Redesigning a nanobody against bleomycin resistance protein

The target is bleomycin resistance protein from Achromobacter: MNFQITVSSIEPLLDALSEAGWPLYLAPEEKWYRSNAVELGVRQFLVQDPDGYLVRFSAKVGERKCWAAVVDK

The starting nanobody, numbered sequentially along its chain: QVQLAETGGGLVQPGGARTLSCAASESITSLIALGWYRQAPGKPRELVAEIYSFGIAIYGDSLKGRFTISRDNAANTVNLQMNNLAPEDTALYYCNAKIFSSGSMSNYWGQGTQVTVSS

Structure prediction before any mutation:
């Protein structure tokens, strides 16, 4: 089981974790999800907290129209 | 159930400084995150600063350097030092705590404390 925390940007977290030497569980990735007539883009990563729980940090990075993509497939 | 109490708000002159304090009903060492958000009239609530259990702090855009968040474990408070305040910093400032309990993450909010920077 993991927990998700939504943030405005993951970059400050990545920088601070790197400076502290705290390893990531899953490296940053960009994912796009369908939401109504658009796709929502997020950047996310996983880290283990001090008690071993997996924490997903996720930040919205954009929206794009998906009508053409939906029509093609 | 985490209860949060903010203090330190009020009227301040441009260029001035102010420290906000948030007292928690639970030990702050048991929280995943503790921090500050703010909301000005007609605007969405935005992150000001937050300390995570990992020992790292993050800040809202362009606030690092002017604002500094710190924990005081002895007083069981999180404090926000705000420097060089400007009218655009006028907002209701909320304390927020994040805790994992019973298989889920919960957010707790204080009532907020008003900071007003006079023009």
């Amino acid at each position: 089981m993991n927990f998700q925390i939504t943030v405005s940007s993951i970059e400050p977290l990545l920088d601070a974790l790197s400076e502290a030497g705290w390893p990531l569980y899953l490296a940053p990735e960009e994912k796009w999800y369908r939401s109504n007539a658009v796709e929502l883009g997020v950047r996310q990563f996983l880290v283990q907290d001090p008690d071993g729980y997996l924490v997903r940090f996720s930040a919205k990075v954009g929206e794009r129209k998906c009508w053409a993509a939906v029509v093609d497939k | 159930q985490v209860q949060l109490a903010e203090t330190g708000g009020g009227l301040v002159q441009p260029g001035g400084a102010r420290t906000l304090s948030c007292a928690a009903s639970e030990s702050i060492t048991s929280l995943i995150a503790l921090g500050w958000y703010r909301q000005a009239p007609g605007k969405p609530r935005e992150l000001v600063a937050e300390i995570y259990s990992f020992g790292i702090a993050i800040y809202g855009d362009s606030l690092k350097g002017r604002f500094t968040i710190s924990r005081d474990n002895a007083a069981n408070t999180v404090n926000l030092q705000m420097n060089n305040l400007a009218p655009e910093d006028t907002a209701l400032y909320y304390c927020n705590a994040k805790i994992f309990s019973s298989g889920s993450m919960s957010n707790y909010w204080g009532q907020g404390t008003q900071v007003t920077v006079s023009s």

All structures and binding changes here are computational predictions, unconfirmed by measurement.

The first step is Y52L/G103F/S104D, and this variant should bind less tightly than its parent, the starting design. In the parent, CDR2's Tyr52 rests against the target's Leu13 and Phe57, while CDR3's Gly103 and Ser104 only graze its Phe3. The variant has no reliable pose. Losing the aromatic ring may hurt, as may adding bulk and charge to CDR3.

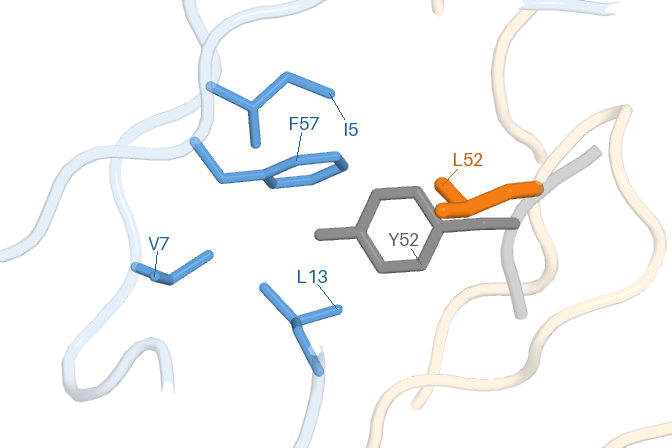
Y52L near the target's Ile5, Val7, Leu13 and Phe57, with the old side chain gray, the new one orange and target residues blue. Only one of the repeated predictions is pictured each time, with dashes for its possible hydrogen bonds; only those that persist from model to model count as bonds in the text.

Once S53Y is introduced, the nanobody becomes a tighter binder in the model. Ser53 in CDR2 hardly reaches the target's Asp49 and Pro50, whereas tyrosine lies against Asp49 and hydrogen bonds to it, a likely source of the gain. Nearby contacts rearrange, with the binder's Ile56 trading the target's Ala16 for Trp22. This becomes the parent.

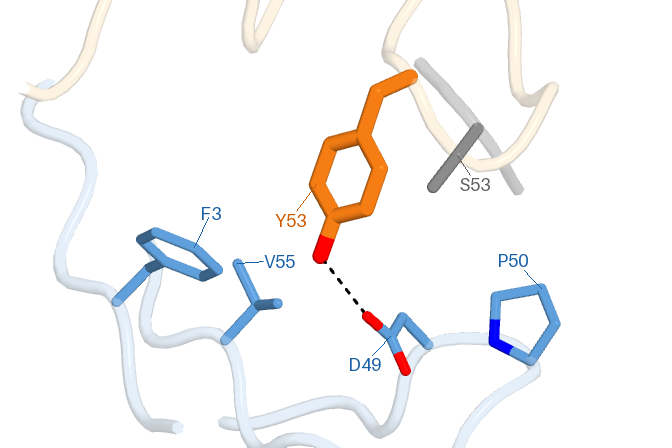
S53Y with the target's Phe3, Asp49, Pro50 and Val55.

Next comes the binder carrying I56V, which is predicted to underperform the parent. Ile56 in CDR2 nestles against the target's Leu17 and Trp22. Valine is just one carbon smaller, yet no dependable pose emerges, suggesting that this greasy patch needs isoleucine's reach.

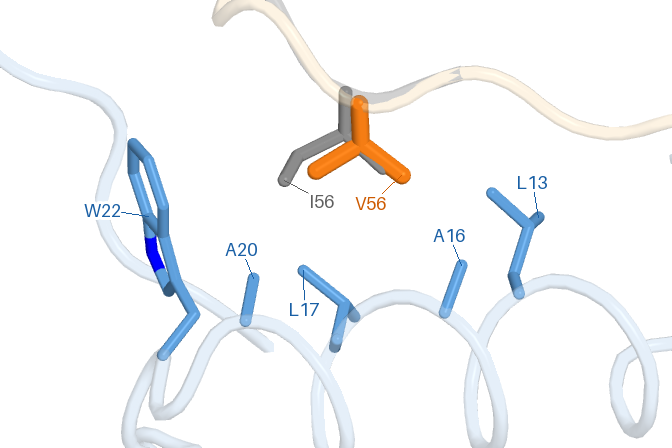
I56V with the target's Leu13, Ala16, Leu17, Ala20 and Trp22.

The F54I variant should bind about as well as the parent. At this CDR2 position, isoleucine touches the same target residues as phenylalanine: Trp22, Asp49, Pro50 and Phe57. A sizable hydrophobic group apparently serves without being aromatic. The parent keeps Phe54.

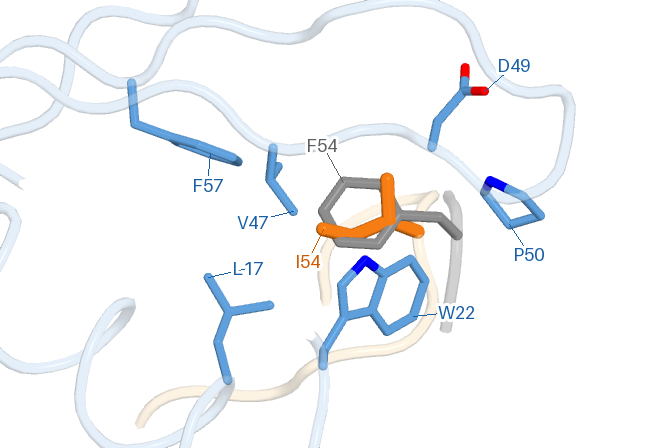
F54I with the target's Leu17, Trp22, Val47, Asp49, Pro50 and Phe57.

With I32W/F54V/M105N, predicted binding becomes far weaker. In the parent, CDR1's Ile32 meets the target's Phe3 and Ile5, and CDR3's Met105 skims its Gln4 and Ile5. The variant cannot be placed with confidence. Tryptophan may crowd position 32, or valine may underfill the hydrophobic site at 54, but the swaps cannot be separated.

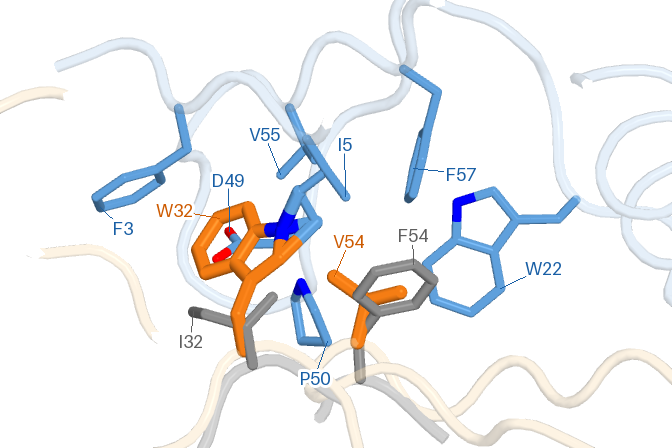
F54V and I32W with target residues including Phe3, Ile5, Trp22 and Phe57.

The binder carrying I56D is expected to fall far short of the parent, and its pose is uncertain. Aspartate puts a short, charged side chain where isoleucine covered the target's Leu17 and Trp22. Burying a carboxylate without a partner is costly, which could explain why it fares worse than valine.

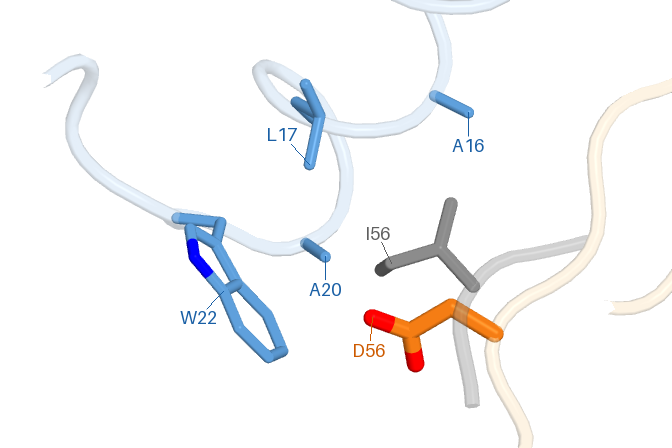
I56D laid onto the parent's pose, with the target's Ala16, Leu17, Ala20 and Trp22.

The F100A variant should hold the target about as tightly as the parent. Phe100 in CDR3 leans on the target's Phe3, and alanine still touches that residue. The large ring seems to add little, and the parent stays unchanged.

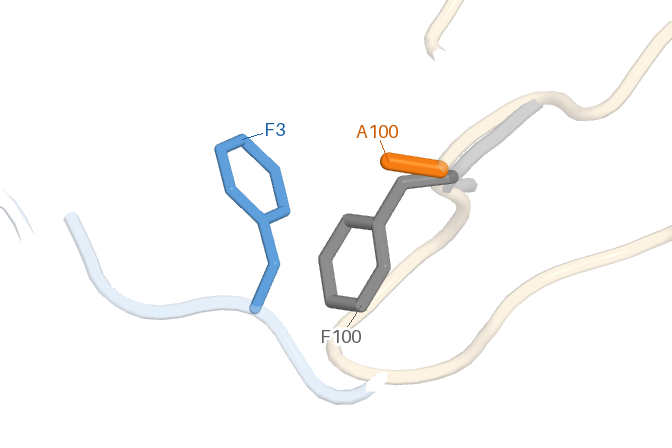
F100A beside the target's Phe3.

Introducing I32L/F100Y/M105Q makes a tighter predicted binder. Leu32 keeps the contacts with the target's Phe3 and Ile5, and Tyr100 stays on Phe3. Where Met105 made only glancing contact, glutamine settles against the target's Ile5 and Thr6 and hydrogen bonds to the Thr6 backbone. An amide suits an exposed strand backbone, so this bond is a plausible contributor, though it is not tested alone. All three swaps carry forward.

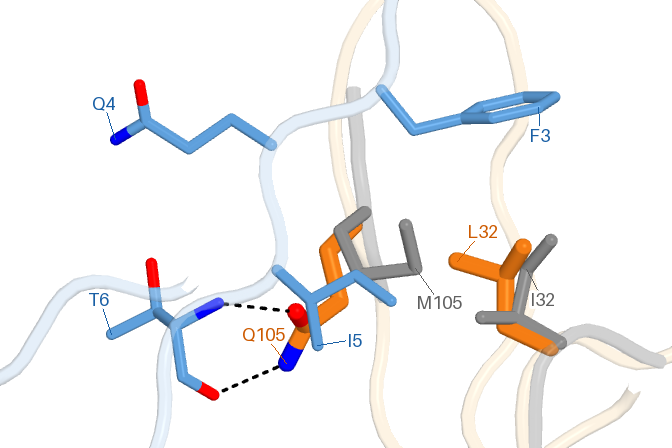
M105Q and I32L with the target's Phe3, Gln4, Ile5 and Thr6.

Carrying L32Y/Y53M/F54G, the binder is predicted to do far worse than its new parent. No trustworthy pose remains. Methionine cannot reproduce Tyr53's hydrogen bond to the target's Asp49, glycine leaves no side chain against its Trp22, Pro50 and Phe57, and tyrosine adds bulk beside its Phe3 and Ile5. Any of these could matter.

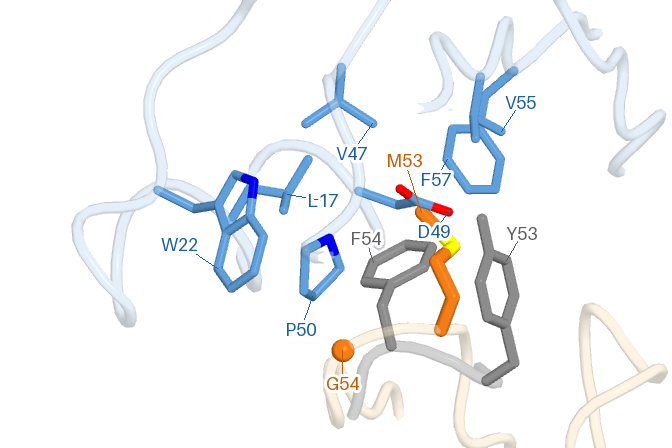
Y53M and F54G with target residues including Trp22, Asp49, Pro50 and Phe57.

The L32I/Y53S/F54I variant should bind about as well as the parent. Ile32 keeps only the target's Ile5, and Ser53 gives up the bond to Asp49. Meanwhile Ile54 touches the target's Trp22, Asp49, Val55 and Phe57, and the binder's Tyr52 and Ile56 pick up Val7 and Ala16, respectively. The added packing may offset the losses, so Tyr53 looks helpful but not indispensable. These swaps are not kept.

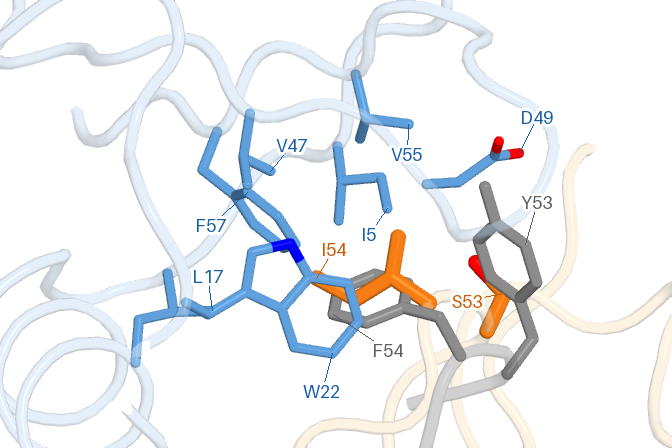
F54I and Y53S with target residues including Ile5, Trp22, Asp49, Val55 and Phe57.

Once F54I/Y100A is introduced, modelled binding tightens. Ile54 retains the target's Trp22, Pro50 and Phe57 and adds Asp49, while Ala100 lets go of Phe3. The binder's Tyr52 now reaches the target's Val7, and Tyr53 gains Ile5 and Val55, although Gln105 loses Ile5. Isoleucine at 54 and alanine at 100 were each neutral in an earlier parent, so neither earns sole credit. Together they may let CDR2 seat more closely. This is the new parent.

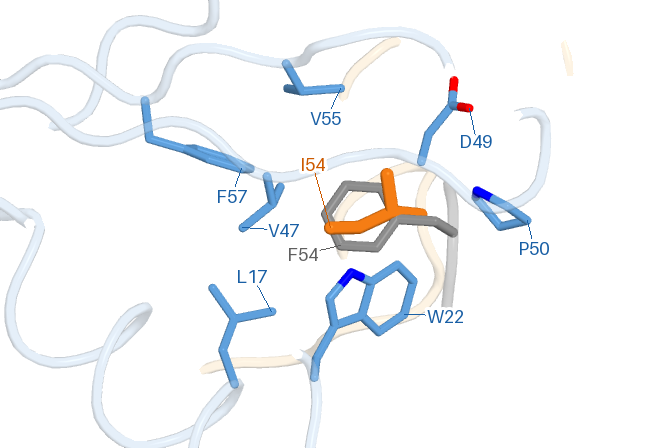
F54I with target residues including Trp22, Asp49, Pro50, Val55 and Phe57.

The binder carrying Y52R/I58P/K98R is expected to trail the parent by a wide margin, with no convincing pose. Arg52 brings charge to where tyrosine covered the target's nonpolar Ile5, Val7, Leu13 and Phe57. Proline may distort CDR2 where Ile58 met the target's Pro12 and Leu13. Lys98 in CDR3 only brushed the target's Ile5 and Thr6, making that swap a less obvious suspect.

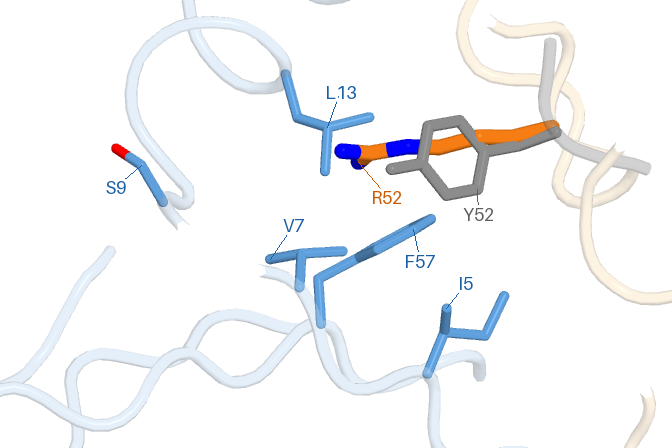
Y52R laid onto the parent's pose, with the target's Ile5, Val7, Ser9, Leu13 and Phe57.

The I54N/I58L/Q105M variant should bind far less tightly than the parent. It too lacks a credible pose. Asparagine puts a polar amide where Ile54 met the target's Trp22, Pro50 and Phe57, leucine changes the shape facing its Pro12 and Leu13, and methionine gives up the side-chain bond to its Thr6 backbone. The damage may be shared.

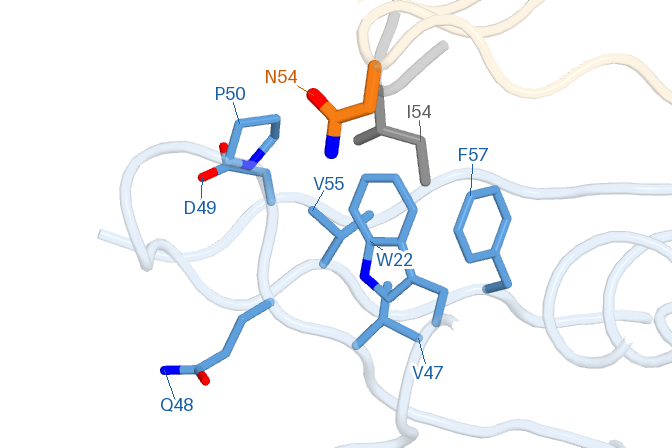
I54N laid onto the parent's pose, with target residues including Trp22, Asp49, Pro50 and Phe57.

With Y52E/Y53T/I56L, the nanobody becomes a far weaker predicted binder, and its placement is unresolved. Glutamate brings charge to the target's hydrophobic patch around Leu13 and Phe57, threonine is probably too short to replace Tyr53 against its Asp49, and leucine branches differently from isoleucine beside its Leu17 and Trp22. Their separate effects are unknown.

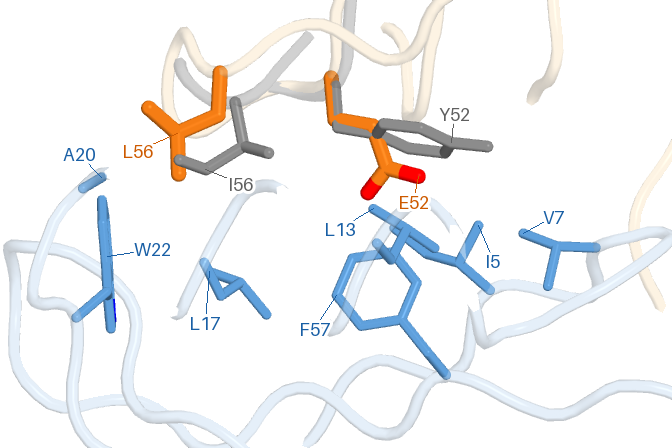
Y52E and I56L laid onto the parent's pose, with target residues including Leu13, Leu17, Trp22 and Phe57.

Carrying Y53W alone, the binder is computed to perform far below the parent. Tyr53 fits against the target's Phe3, Ile5 and Val55 while hydrogen bonding to Asp49. Tryptophan yields no reliable pose. Since serine is tolerated here, the broader ring's bulk seems a likelier problem than the missing hydroxyl of tyrosine alone.

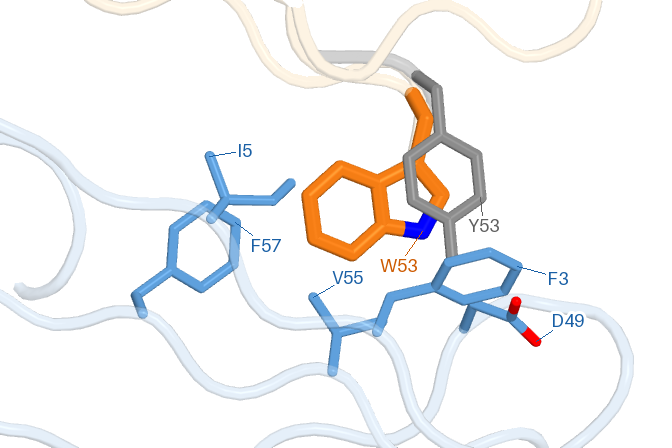
Y53W laid onto the parent's pose, with the target's Phe3, Ile5, Asp49, Val55 and Phe57.

The Y53R/I54V/I58D variant should bind far more weakly than the parent. Arg53 forms salt bridges with the target's Asp49 and Asp51, but loses tyrosine's nonpolar contacts, and the pose shifts. Val54 gains the target's Val47 while losing Pro50 and Phe57, and Asp58 keeps Leu13 but loses Pro12. The binder's Tyr52 also slips off Val7 and Leu13. The new charge pairs apparently cannot repay the disrupted packing.

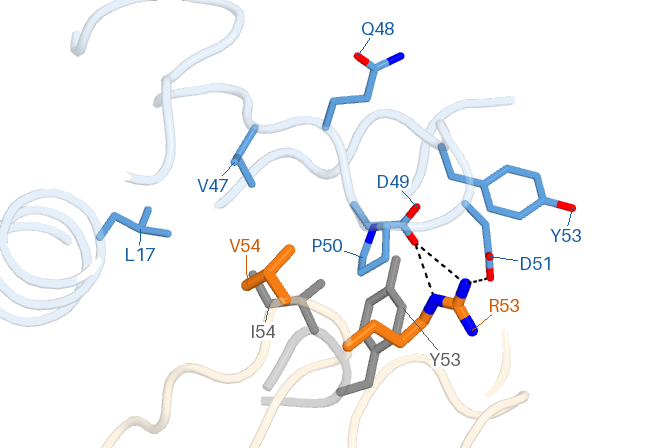
I54V and Y53R with the target's Leu17, Val47, Gln48, Asp49, Pro50, Asp51 and Tyr53.

The best design overall comes from the F54I/Y100A step and differs from the start by I32L/S53Y/F54I/F100A/M105Q. It is predicted to bind far better than the starting nanobody, with moderate confidence in its interface.

Its sequence is: QVQLAETGGGLVQPGGARTLSCAASESITSLLALGWYRQAPGKPRELVAEIYYIGIAIYGDSLKGRFTISRDNAANTVNLQMNNLAPEDTALYYCNAKIASSGSQSNYWGQGTQVTVSS

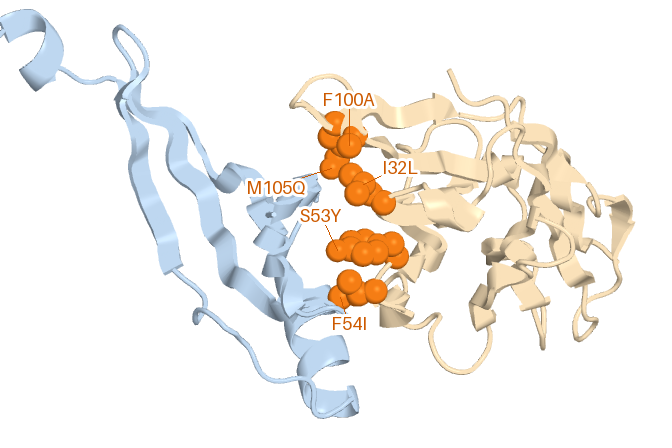
The final complex, with the target pale blue, the binder pale orange and side chains that differ from the start as orange spheres.

For this target, the predictions favor a closely fitted, mostly hydrophobic CDR2. They prefer Tyr52 over the target's Ile5, Val7, Leu13 and Phe57, and Tyr53 combining nonpolar contact with a hydrogen bond to Asp49. Position 54 suits isoleucine or phenylalanine against the target's Trp22, Pro50 and Phe57. Isoleucine is favored at 56, facing Leu17 and Trp22, and at 58, facing Pro12 and Leu13, though positions 52 and 58 were only changed alongside others.

Outside CDR2, the models support leucine or isoleucine at 32 against the target's Ile5, and Gln105 bonding to its Thr6 backbone. Position 100 needs no ring. The framework's Lys64 pairs with the target's Glu19, but its contribution is untested.

The clearest things to avoid are valine or aspartate at 56 and tryptophan at 53. With less certainty, the predictions also disfavor large aromatics at 32, small or polar residues at 54, and charges at 52 or 58, where the binder meets the target's hydrophobic surface.